# Antibody mutations against ribosomal protein uL29

An arginine projects from a helix at this site on uL29, a large ribosomal subunit protein from Planctomycetota. The site also takes in neighbouring helical surface and the target's N-terminus. All structures and binding effects here are predicted by computation, and none is measured in a laboratory.

Target sequence: MKTKELRDLTDDDLQQILDDTCRRLFELRVQAQAERLDAPSELLRSRKLIARIKTVQREKELAHGTVAETNDDESVATAVENGGQE

Starting antibody Fv: VH: EVQLVESGGGLVKPGGSLRLSCAASGFTFSVFWMHWVRQTPEKRLEWVATINVRGKDKYFPDSVKGRFTISRDNAKNSLYLQMNSLRAEDTAVYYCARDDNFDDDDDTFTLDVWGQGTTVTVSS VL: DIVMTQTPLSLSVTPGQPASISCKSSQRLLSSSGNISLNWYLQKPGQSPQLLIYYASNRASGVPDRFSGSGSGTDFTLKISRVEAEDVGVYYCMQSLNTRLTFGGGTKVEIK

Backbone model:
Amino acid sequence: MKTKELRDLTDDDLQQILDDTCRRLFELRVQAQAERLDAPSELLRSRKLIARIKTVQREKELAHGTVAETNDDESVATAVENGGQE
Amino acid sequence: EVQLVESGGGLVKPGGSLRLSCAASGFTFSVFWMHWVRQTPEKRLEWVATINVRGKDKYFPDSVKGRFTISRDNAKNSLYLQMNSLRAEDTAVYYCARDDNFDDDDDTFTLDVWGQGTTVTVSS
Amino acid sequence: DIVMTQTPLSLSVTPGQPASISCKSSQRLLSSSGNISLNWYLQKPGQSPQLLIYYASNRASGVPDRFSGSGSGTDFTLKISRVEAEDVGVYYCMQSLNTRLTFGGGTKVEIK
């Protein structure tokens, strides 16, 4: 799955693929400990996909940064000032 | 173990239809582009179809465009090839193949895993 | 479509000797990302094709280092430094530029 395809996903779909890929990576690591895993490319492929997903998630966070900052309930400005929106 | 298993081949008359299936196991099918490649009796390899991960983008050579369609069911880990208006020249062993997703390169494909093939014979 | 031409059509090799297979494309195989869109496959007798080399020179997982690929532009070569009995089969080059895949005609390698 390529980076341009990941950019077209919703945030929820992107997170679901991330969770599934992390679970797969864990399963491959468990297999490597219990048996000789003769597919090191599967480990590398999973790591690359995770990295691409996190890159796209960061791109989406930066694009929504103003919204995320204004929606931060733990910011210091919630109860005190208009200028520091929560 | 990573595995692809084709089925649905057989003997069909010219003008007939046939649907091939490919069952995937041992990997996350839904994040891979998939291909169909056939091998003629003369042992030539010919690309037949390509489908992206979501099944929206489909690619075909001119020799089968309009007659064949490719589809996938990610919930069933399955790839399909619907072949219509079959001709004698479509006689071949049909393989499904997985595309390697290592690189972020839209212009290249690497068919790293192949099934065992299923035989289609188009004859009167 | 990009035409892929392999030579020779067949090759009979004494065990332990080198072998060389040529693949020529009708167009340059450089992708927009700078990769060479050229792969090599081996089909052993009674088996499906298996990936040997991708991006002209990268060995696939589990492929012995006696296999090497080289070339650029339109001229590509697969070399086997010392042919073994298990290397018998038909070798195919493939290009995949612009989401259109074409194969060479194949080179049969036999032990004499």
């Amino acid at each position: 799955m390529k980076t341009k395809e990941l950019r077209d996903l919703t945030d929820d779909d992107l997170q679901q693929i991330l969770d599934d890929t992390c679970r797969r990576l864990f399963e491959l690591r468990v297999q490597a400990q219990a048996e000789r895993l003769d597919a090191p490319s599967e480990l590398l492929r999973s790591r690359k996909l995770i990295a691409r997903i996190k890159t796209v998630q960061r791109e989406k966070e930066l694009a929504h940064g103003t919204v995320a900052e204004t929606n931060d309930d733990e910011s210091v400005a919630t109860a005190v000032e208009n200028g520091g929106q929560e | 173990e990573v595995q692809l298993v084709e089925s649905g081949g057989g003997l069909v008359k010219p003008g007939g239809s046939l649907r091939l299936s490919c069952a995937a196991s041992g990997f996350t099918f839904s994040v891979f582009w998939m291909h169909w490649v056939r091998q003629t009796p003369e042992k030539r390899l010919e690309w037949v179809a390509t489908i992206n991960v979501r099944g929206k983008d489909k690619y075909f050579p001119d020799s089968v465009k309009g007659r064949f369609t490719i589809s996938r069911d990610n919930a069933k880990n399955s790839l399909y090839l619907q072949m219509n208006s079959l001709r004698a020249e479509d006689t071949a062993v049909y393989y499904c193949a997985r595309d390697d997703n290592f690189d972020d390169d839209d212009d290249t494909f690497t068919l790293d895993v192949w099934g065992q093939g299923t035989t289609v014979t188009v004859s009167s | 479509d990009i035409v892929m031409t392999q030579t020779p059509l067949s090759l009979s090799v004494t065990p332990g000797q080198p072998a060389s297979i040529s693949c020529k494309s009708s167009q340059r195989l450089l992708s927009s990302s700078g990769n060479i869109s050229l792969n090599w496959y081996l089909q052993k007798p009674g088996q499906s094709p298996q990936l040997l080399i991708y991006y002209a020179s990268n060995r696939a997982s589990g492929v012995p280092d006696r296999f090497s690929g080289s070339g650029s532009g339109t001229d590509f070569t697969l070399k086997i430094s010392r042919v073994e009995a298990e290397d018998v089969g038909v070798y195919y080059c493939m290009q995949s530029l612009n989401t259109r895949l074409t194969f060479g005609g194949g080179t049969k390698v036999e032990i004499k």

The prefixes H: and L: denote the heavy and light chains, each numbered sequentially, and unprefixed residues, such as that arginine, R45, belong to the target. Each mutant is built from and compared with the running best, initially the starting design.

## H:V31L

What does a longer hydrophobic side chain do in CDR-H1, beside the target's N-terminus?

The predicted effect is neutral, and valine stays. Both residues hydrogen-bond to M1, backbone to backbone, and rest against it. Leucine reaches I17 instead of L49, apparently an even exchange of hydrophobic partners.

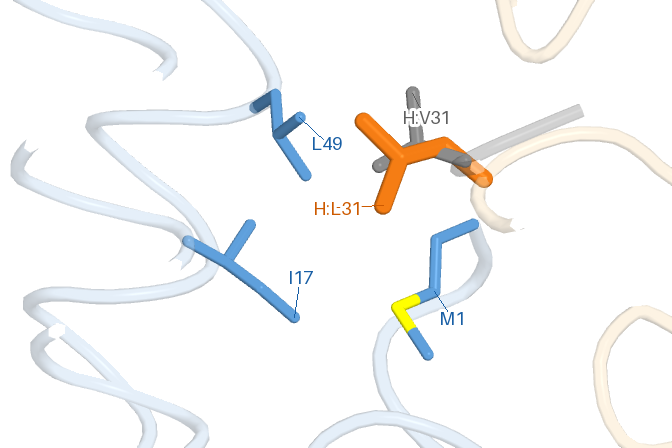
H:V31L near M1, I17 and L49, with the old side chain gray, the new one orange and target residues blue. Here and below, any dashes link polar atoms that lie close in one sampled model; the description keeps to bonds found in a majority of the models.

## H:F32E

How does glutamate compare with phenylalanine at the next CDR-H1 position?

It is superior by the score, and H:F32E enters the running best. The ring lies against R45, whereas the carboxylate forms a salt bridge with it, and H:R98 now leans on R45 too. Complementing this arginine's charge seems worth more here than covering it with a ring.

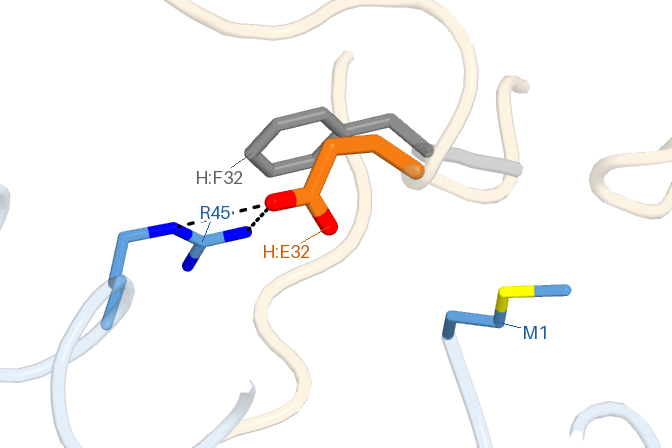
H:F32E beside M1 and R45.

## H:R98D

What follows from reversing a charge at the base of CDR-H3?

A predicted loss follows, so arginine remains. H:R98 forms a salt bridge with E42 while sitting near the like charge of R45. Aspartate pairs with R45 instead, but E42 loses both its bridge and its contact with H:V2. Holding E42 probably matters more than giving R45 another acid.

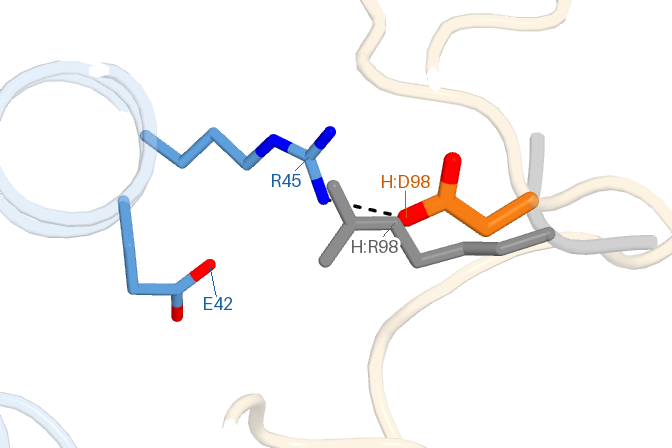
H:R98D with E42 and R45.

## H:D99E

Does lengthening the neighbouring CDR-H3 acid matter?

The score hardly moves, and the mutation is not kept. Either residue hydrogen-bonds to R45 through its own backbone, an interaction that the extra methylene leaves intact.

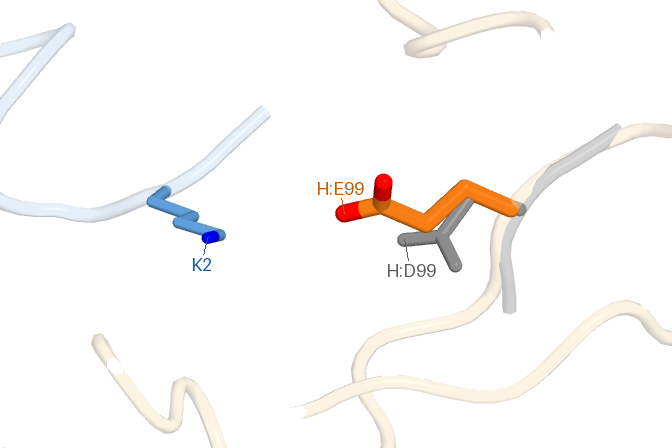
H:D99E near K2.

## H:R54L

How does leucine fare in place of a CDR-H2 arginine?

This mutant is inferior by the score and is set aside. Arginine only grazes D8 and L9, while leucine settles against L9. That closer packing does not explain the loss, though removing a positive charge near the acidic D8 may contribute.

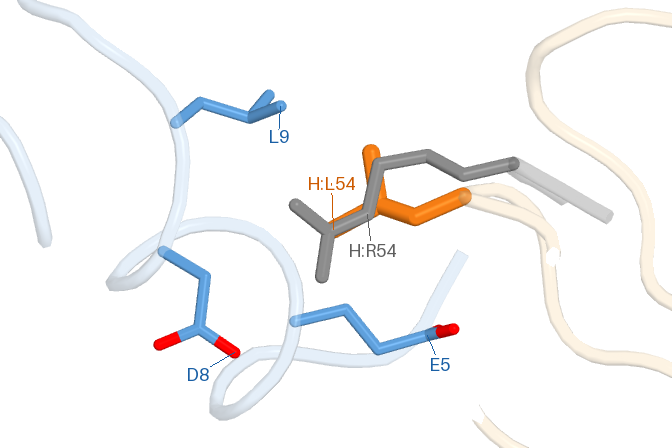
H:R54L beside E5, D8 and L9.

## H:T108Q

What happens when a CDR-H3 threonine becomes the longer glutamine?

The prediction is essentially unchanged, so threonine stays. Both polar side chains merely brush K2. The backbone of H:D103 gains a hydrogen bond to K2, without evident benefit.

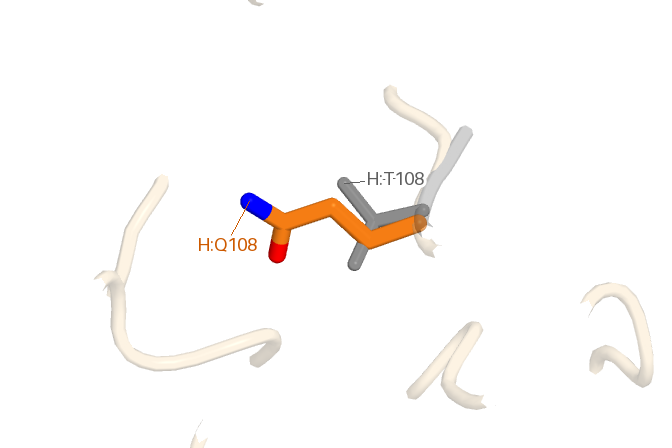
H:T108Q, with no target residue close enough to be drawn.

## H:D100N

What is the effect of turning this CDR-H3 acid into an amide?

There is no clear predicted gain or loss, and aspartate is retained. Its salt bridge with R45 gives way to a hydrogen bond and packing from asparagine. The charge may be dispensable because H:E32 and H:D112 also pair with R45.

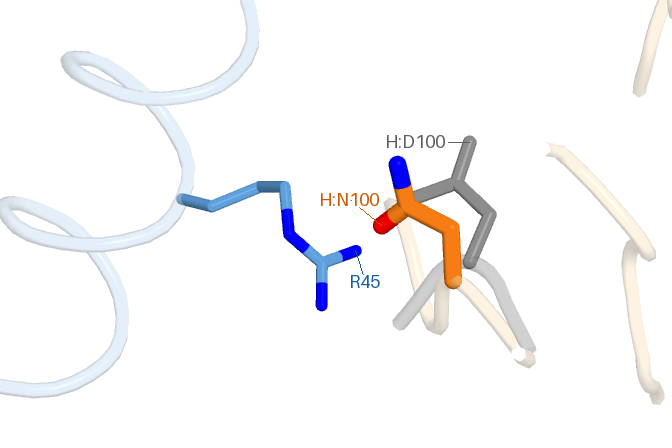
H:D100N next to R45.

## H:F27K

How does the design respond to lysine in place of this CDR-H1 phenylalanine?

The predicted effect is negative, and the running best stands. Phenylalanine skims R24 and E42, and lysine only skims E27. Nearby, the H:G26 backbone loses its hydrogen bond to R24 and H:V31 stops packing against M1, suggesting that the ring supports the loop's shape.

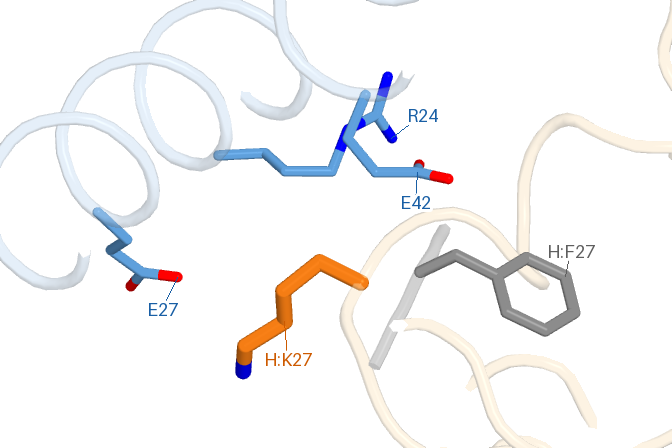
H:F27K with R24, E27 and E42.

## H:D106Q

What does a neutral glutamine do where CDR-H3 meets the N-terminal lysines?

It scores about level with aspartate and is not adopted. Packing shifts from K4 to K2, and the H:F102 backbone loses a hydrogen bond to K48. A negative charge does not appear essential here.

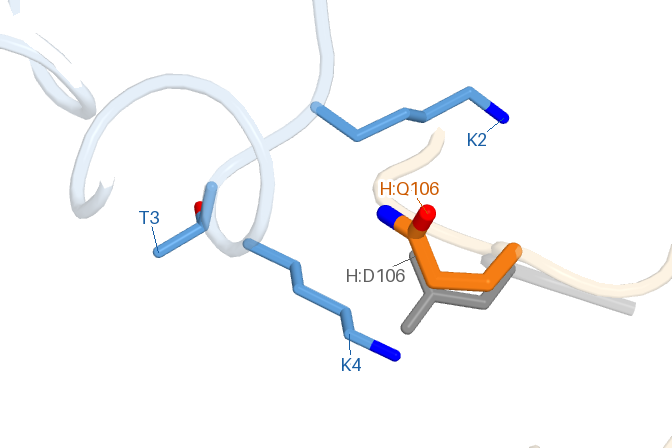
H:D106Q near K2, T3 and K4.

## H:D99P

What comes of placing proline near the start of CDR-H3?

The result is a predicted loss, so aspartate stays. The backbone hydrogen bond to R45 fades to a marginal contact, and H:D104 loses its hydrogen bonds to T3. Proline removes the acid and restricts the backbone, either of which could unsettle the loop.

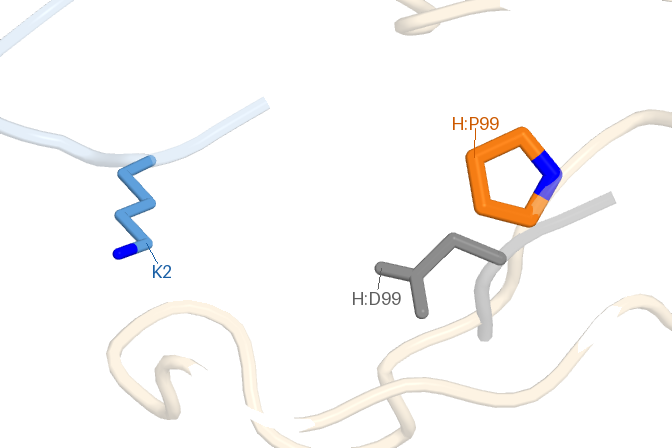
H:D99P near K2.

## H:D99I

How does isoleucine fare at the same position?

It is far inferior by the score and is discarded. Where aspartate gives a backbone hydrogen bond to R45, this mutant cannot be placed reliably on the target, so its contacts offer no explanation. Since glutamate is tolerated and proline is not, the loop may need an acid here, or a residue that constrains the backbone less.

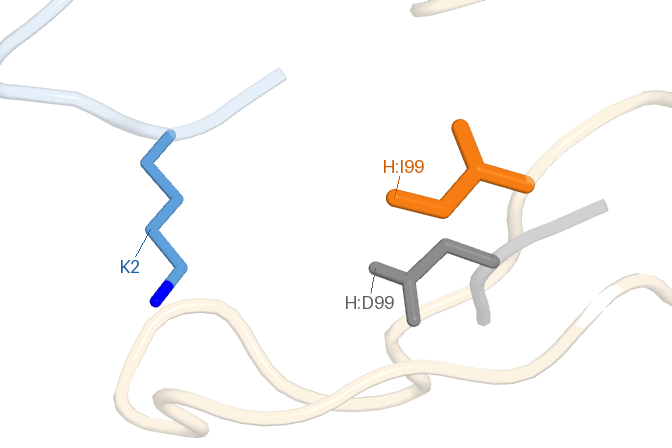
H:D99I with K2.

## H:D112W

What happens when tryptophan replaces the aspartate near the end of CDR-H3?

The predicted effect is negligible, and the running best is unchanged. The salt bridge to R45 disappears, and the indole makes only glancing contact with S41 and E42. Hydrogen bonds to T3 rearrange around H:D104 and H:D105. The remaining acids may be enough to satisfy R45.

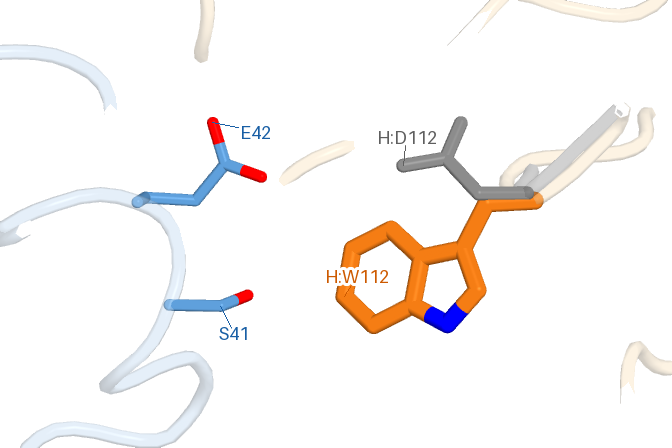
H:D112W near S41 and E42, with the old binder laid onto the new pose.

## H:D103W

Does the same substitution matter in the middle of CDR-H3?

The mutant roughly ties with the running best and is not carried forward. Aspartate and tryptophan alike sit at the fringe of K48 and R52, so the larger side chain finds no substantial new contact.

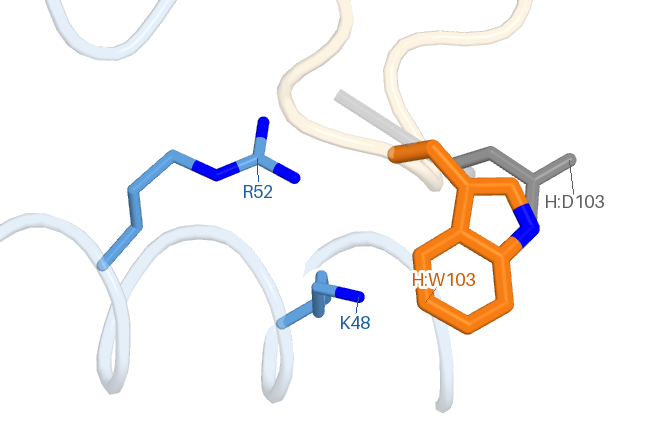
H:D103W beside K48 and R52.

## H:T28L

What does leucine do in place of a CDR-H1 threonine?

It brings a predicted gain and joins H:F32E in the running best. Threonine scarcely reaches R24, whereas leucine lies against D20 on a target helix. Even a charged residue offers carbon atoms to pack against, and the longer nonpolar side chain probably covers them better.

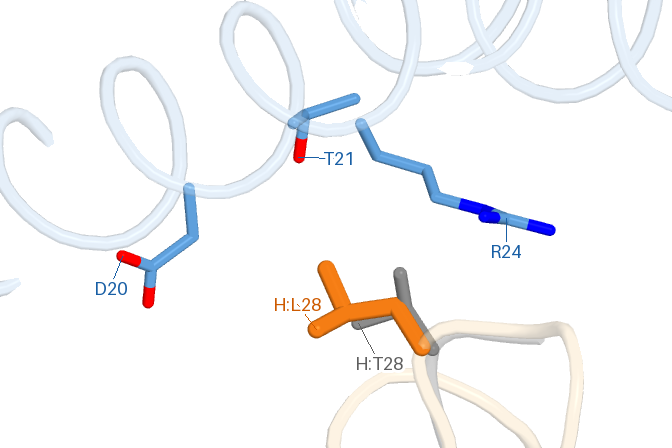
H:T28L with D20, T21 and R24.

## H:D100W

How does a large aromatic residue compare with aspartate at H:100?

The two are about equal by the score, so aspartate remains. Tryptophan replaces the salt bridge with packing against R45, and the H:D99 backbone picks up a hydrogen bond to that arginine. As with asparagine, other contacts seem to make up for the charge.

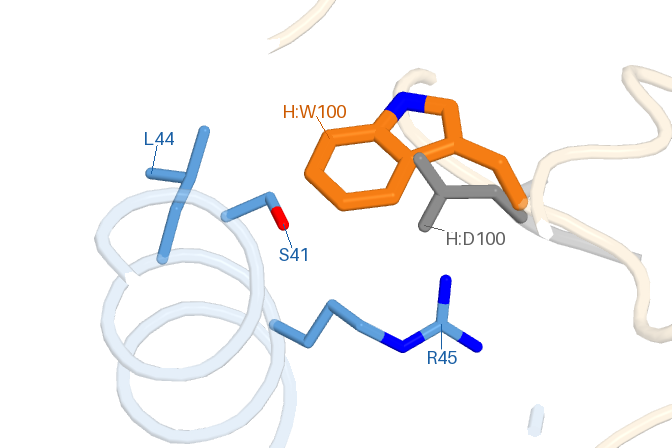
H:D100W near S41, L44 and R45.

## H:E32K

What follows when the charge at H:32 is reversed?

The predicted effect is negative, and glutamate is kept. Lysine turns the salt bridge with R45 into a close approach of positive charges. New bridges from H:R54 to D13 and from H:D104 to R52 apparently fail to offset this.

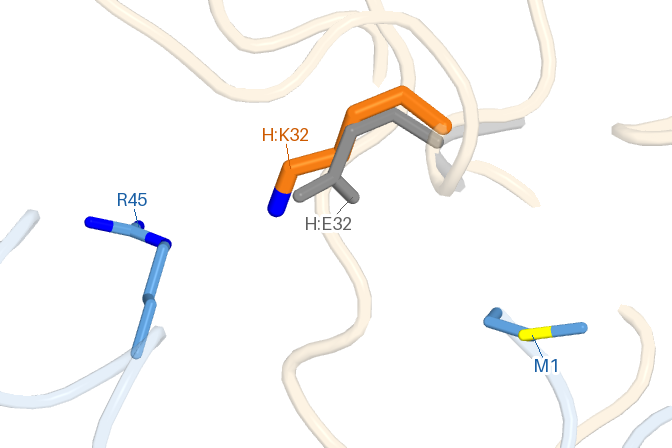
H:E32K beside M1 and R45.

## H:E32W

How does tryptophan do at that position?

It is inferior by the score, leaving glutamate in place. The indole rests on E42 and R45 but cannot form a salt bridge, and E42 loses its contacts with H:R98 and H:V2. With phenylalanine, lysine and tryptophan all trailing glutamate, charge pairing is the likeliest advantage.

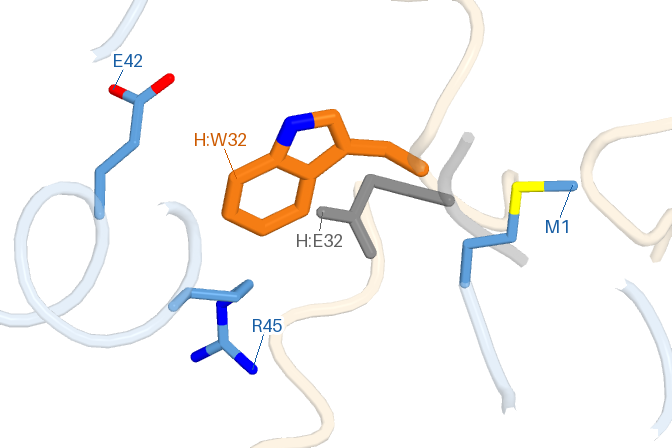
H:E32W with M1, E42 and R45.

## H:D104P

What comes of placing proline in the middle of CDR-H3?

The predicted effect is positive, and H:D104P is added to the running best. Aspartate hydrogen-bonds to T3 through its side chain, while proline pairs with T3 backbone to backbone and presses against R52. Packing also appears between H:W33 and K2, H:V53 and E5, and H:R54 and L9, although backbone hydrogen bonds from H:F102 to R52 and H:D105 to K2 are lost. Proline may hold the loop in a shape that suits the N-terminus.

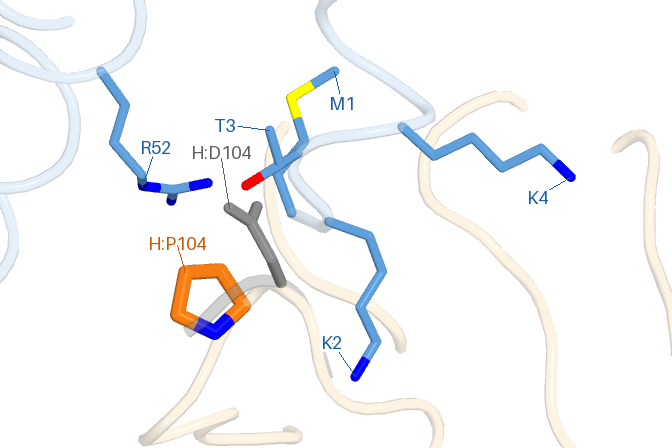
H:D104P among M1, K2, T3, K4 and R52.

## The design with H:T28L, H:F32E and H:D104P

The best design overall carries these three mutations. It is far superior to the start by the score, and its interface is modelled with moderate confidence.

Final sequence: VH: EVQLVESGGGLVKPGGSLRLSCAASGFLFSVEWMHWVRQTPEKRLEWVATINVRGKDKYFPDSVKGRFTISRDNAKNSLYLQMNSLRAEDTAVYYCARDDNFDPDDDTFTLDVWGQGTTVTVSS VL: DIVMTQTPLSLSVTPGQPASISCKSSQRLLSSSGNISLNWYLQKPGQSPQLLIYYASNRASGVPDRFSGSGSGTDFTLKISRVEAEDVGVYYCMQSLNTRLTFGGGTKVEIK

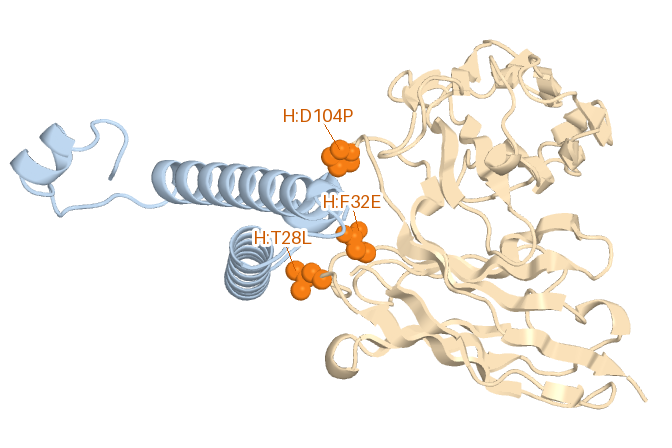
The whole final complex, with the target pale blue, the binder pale orange and side chains that differ from the start as orange spheres.

## What this target wants from a binder

The predictions favor a heavy-chain interface that matches the charges of both R45 and E42. Glutamate at H:32 is the preferred partner for R45, while arginine at H:98 holds E42. H:D100 and H:D112 also bridge to R45, but either can be replaced on its own with little predicted change.

Around this centre, the predictions favor leucine at H:28 against D20 and T21, and proline at H:104 against T3 and R52. The modelled N-terminal contacts also include an aliphatic residue at H:31 on M1, and H:W33 on K2 and E5. The substitutions tried at H:103, H:106 and H:108 make little difference.

The predictions disfavor a positive or aromatic side chain at H:32, aspartate at H:98 and leucine at H:54. They also favor preserving residues that may shape the loops: phenylalanine rather than lysine at H:27, and an acid at H:99 rather than proline or, above all, isoleucine.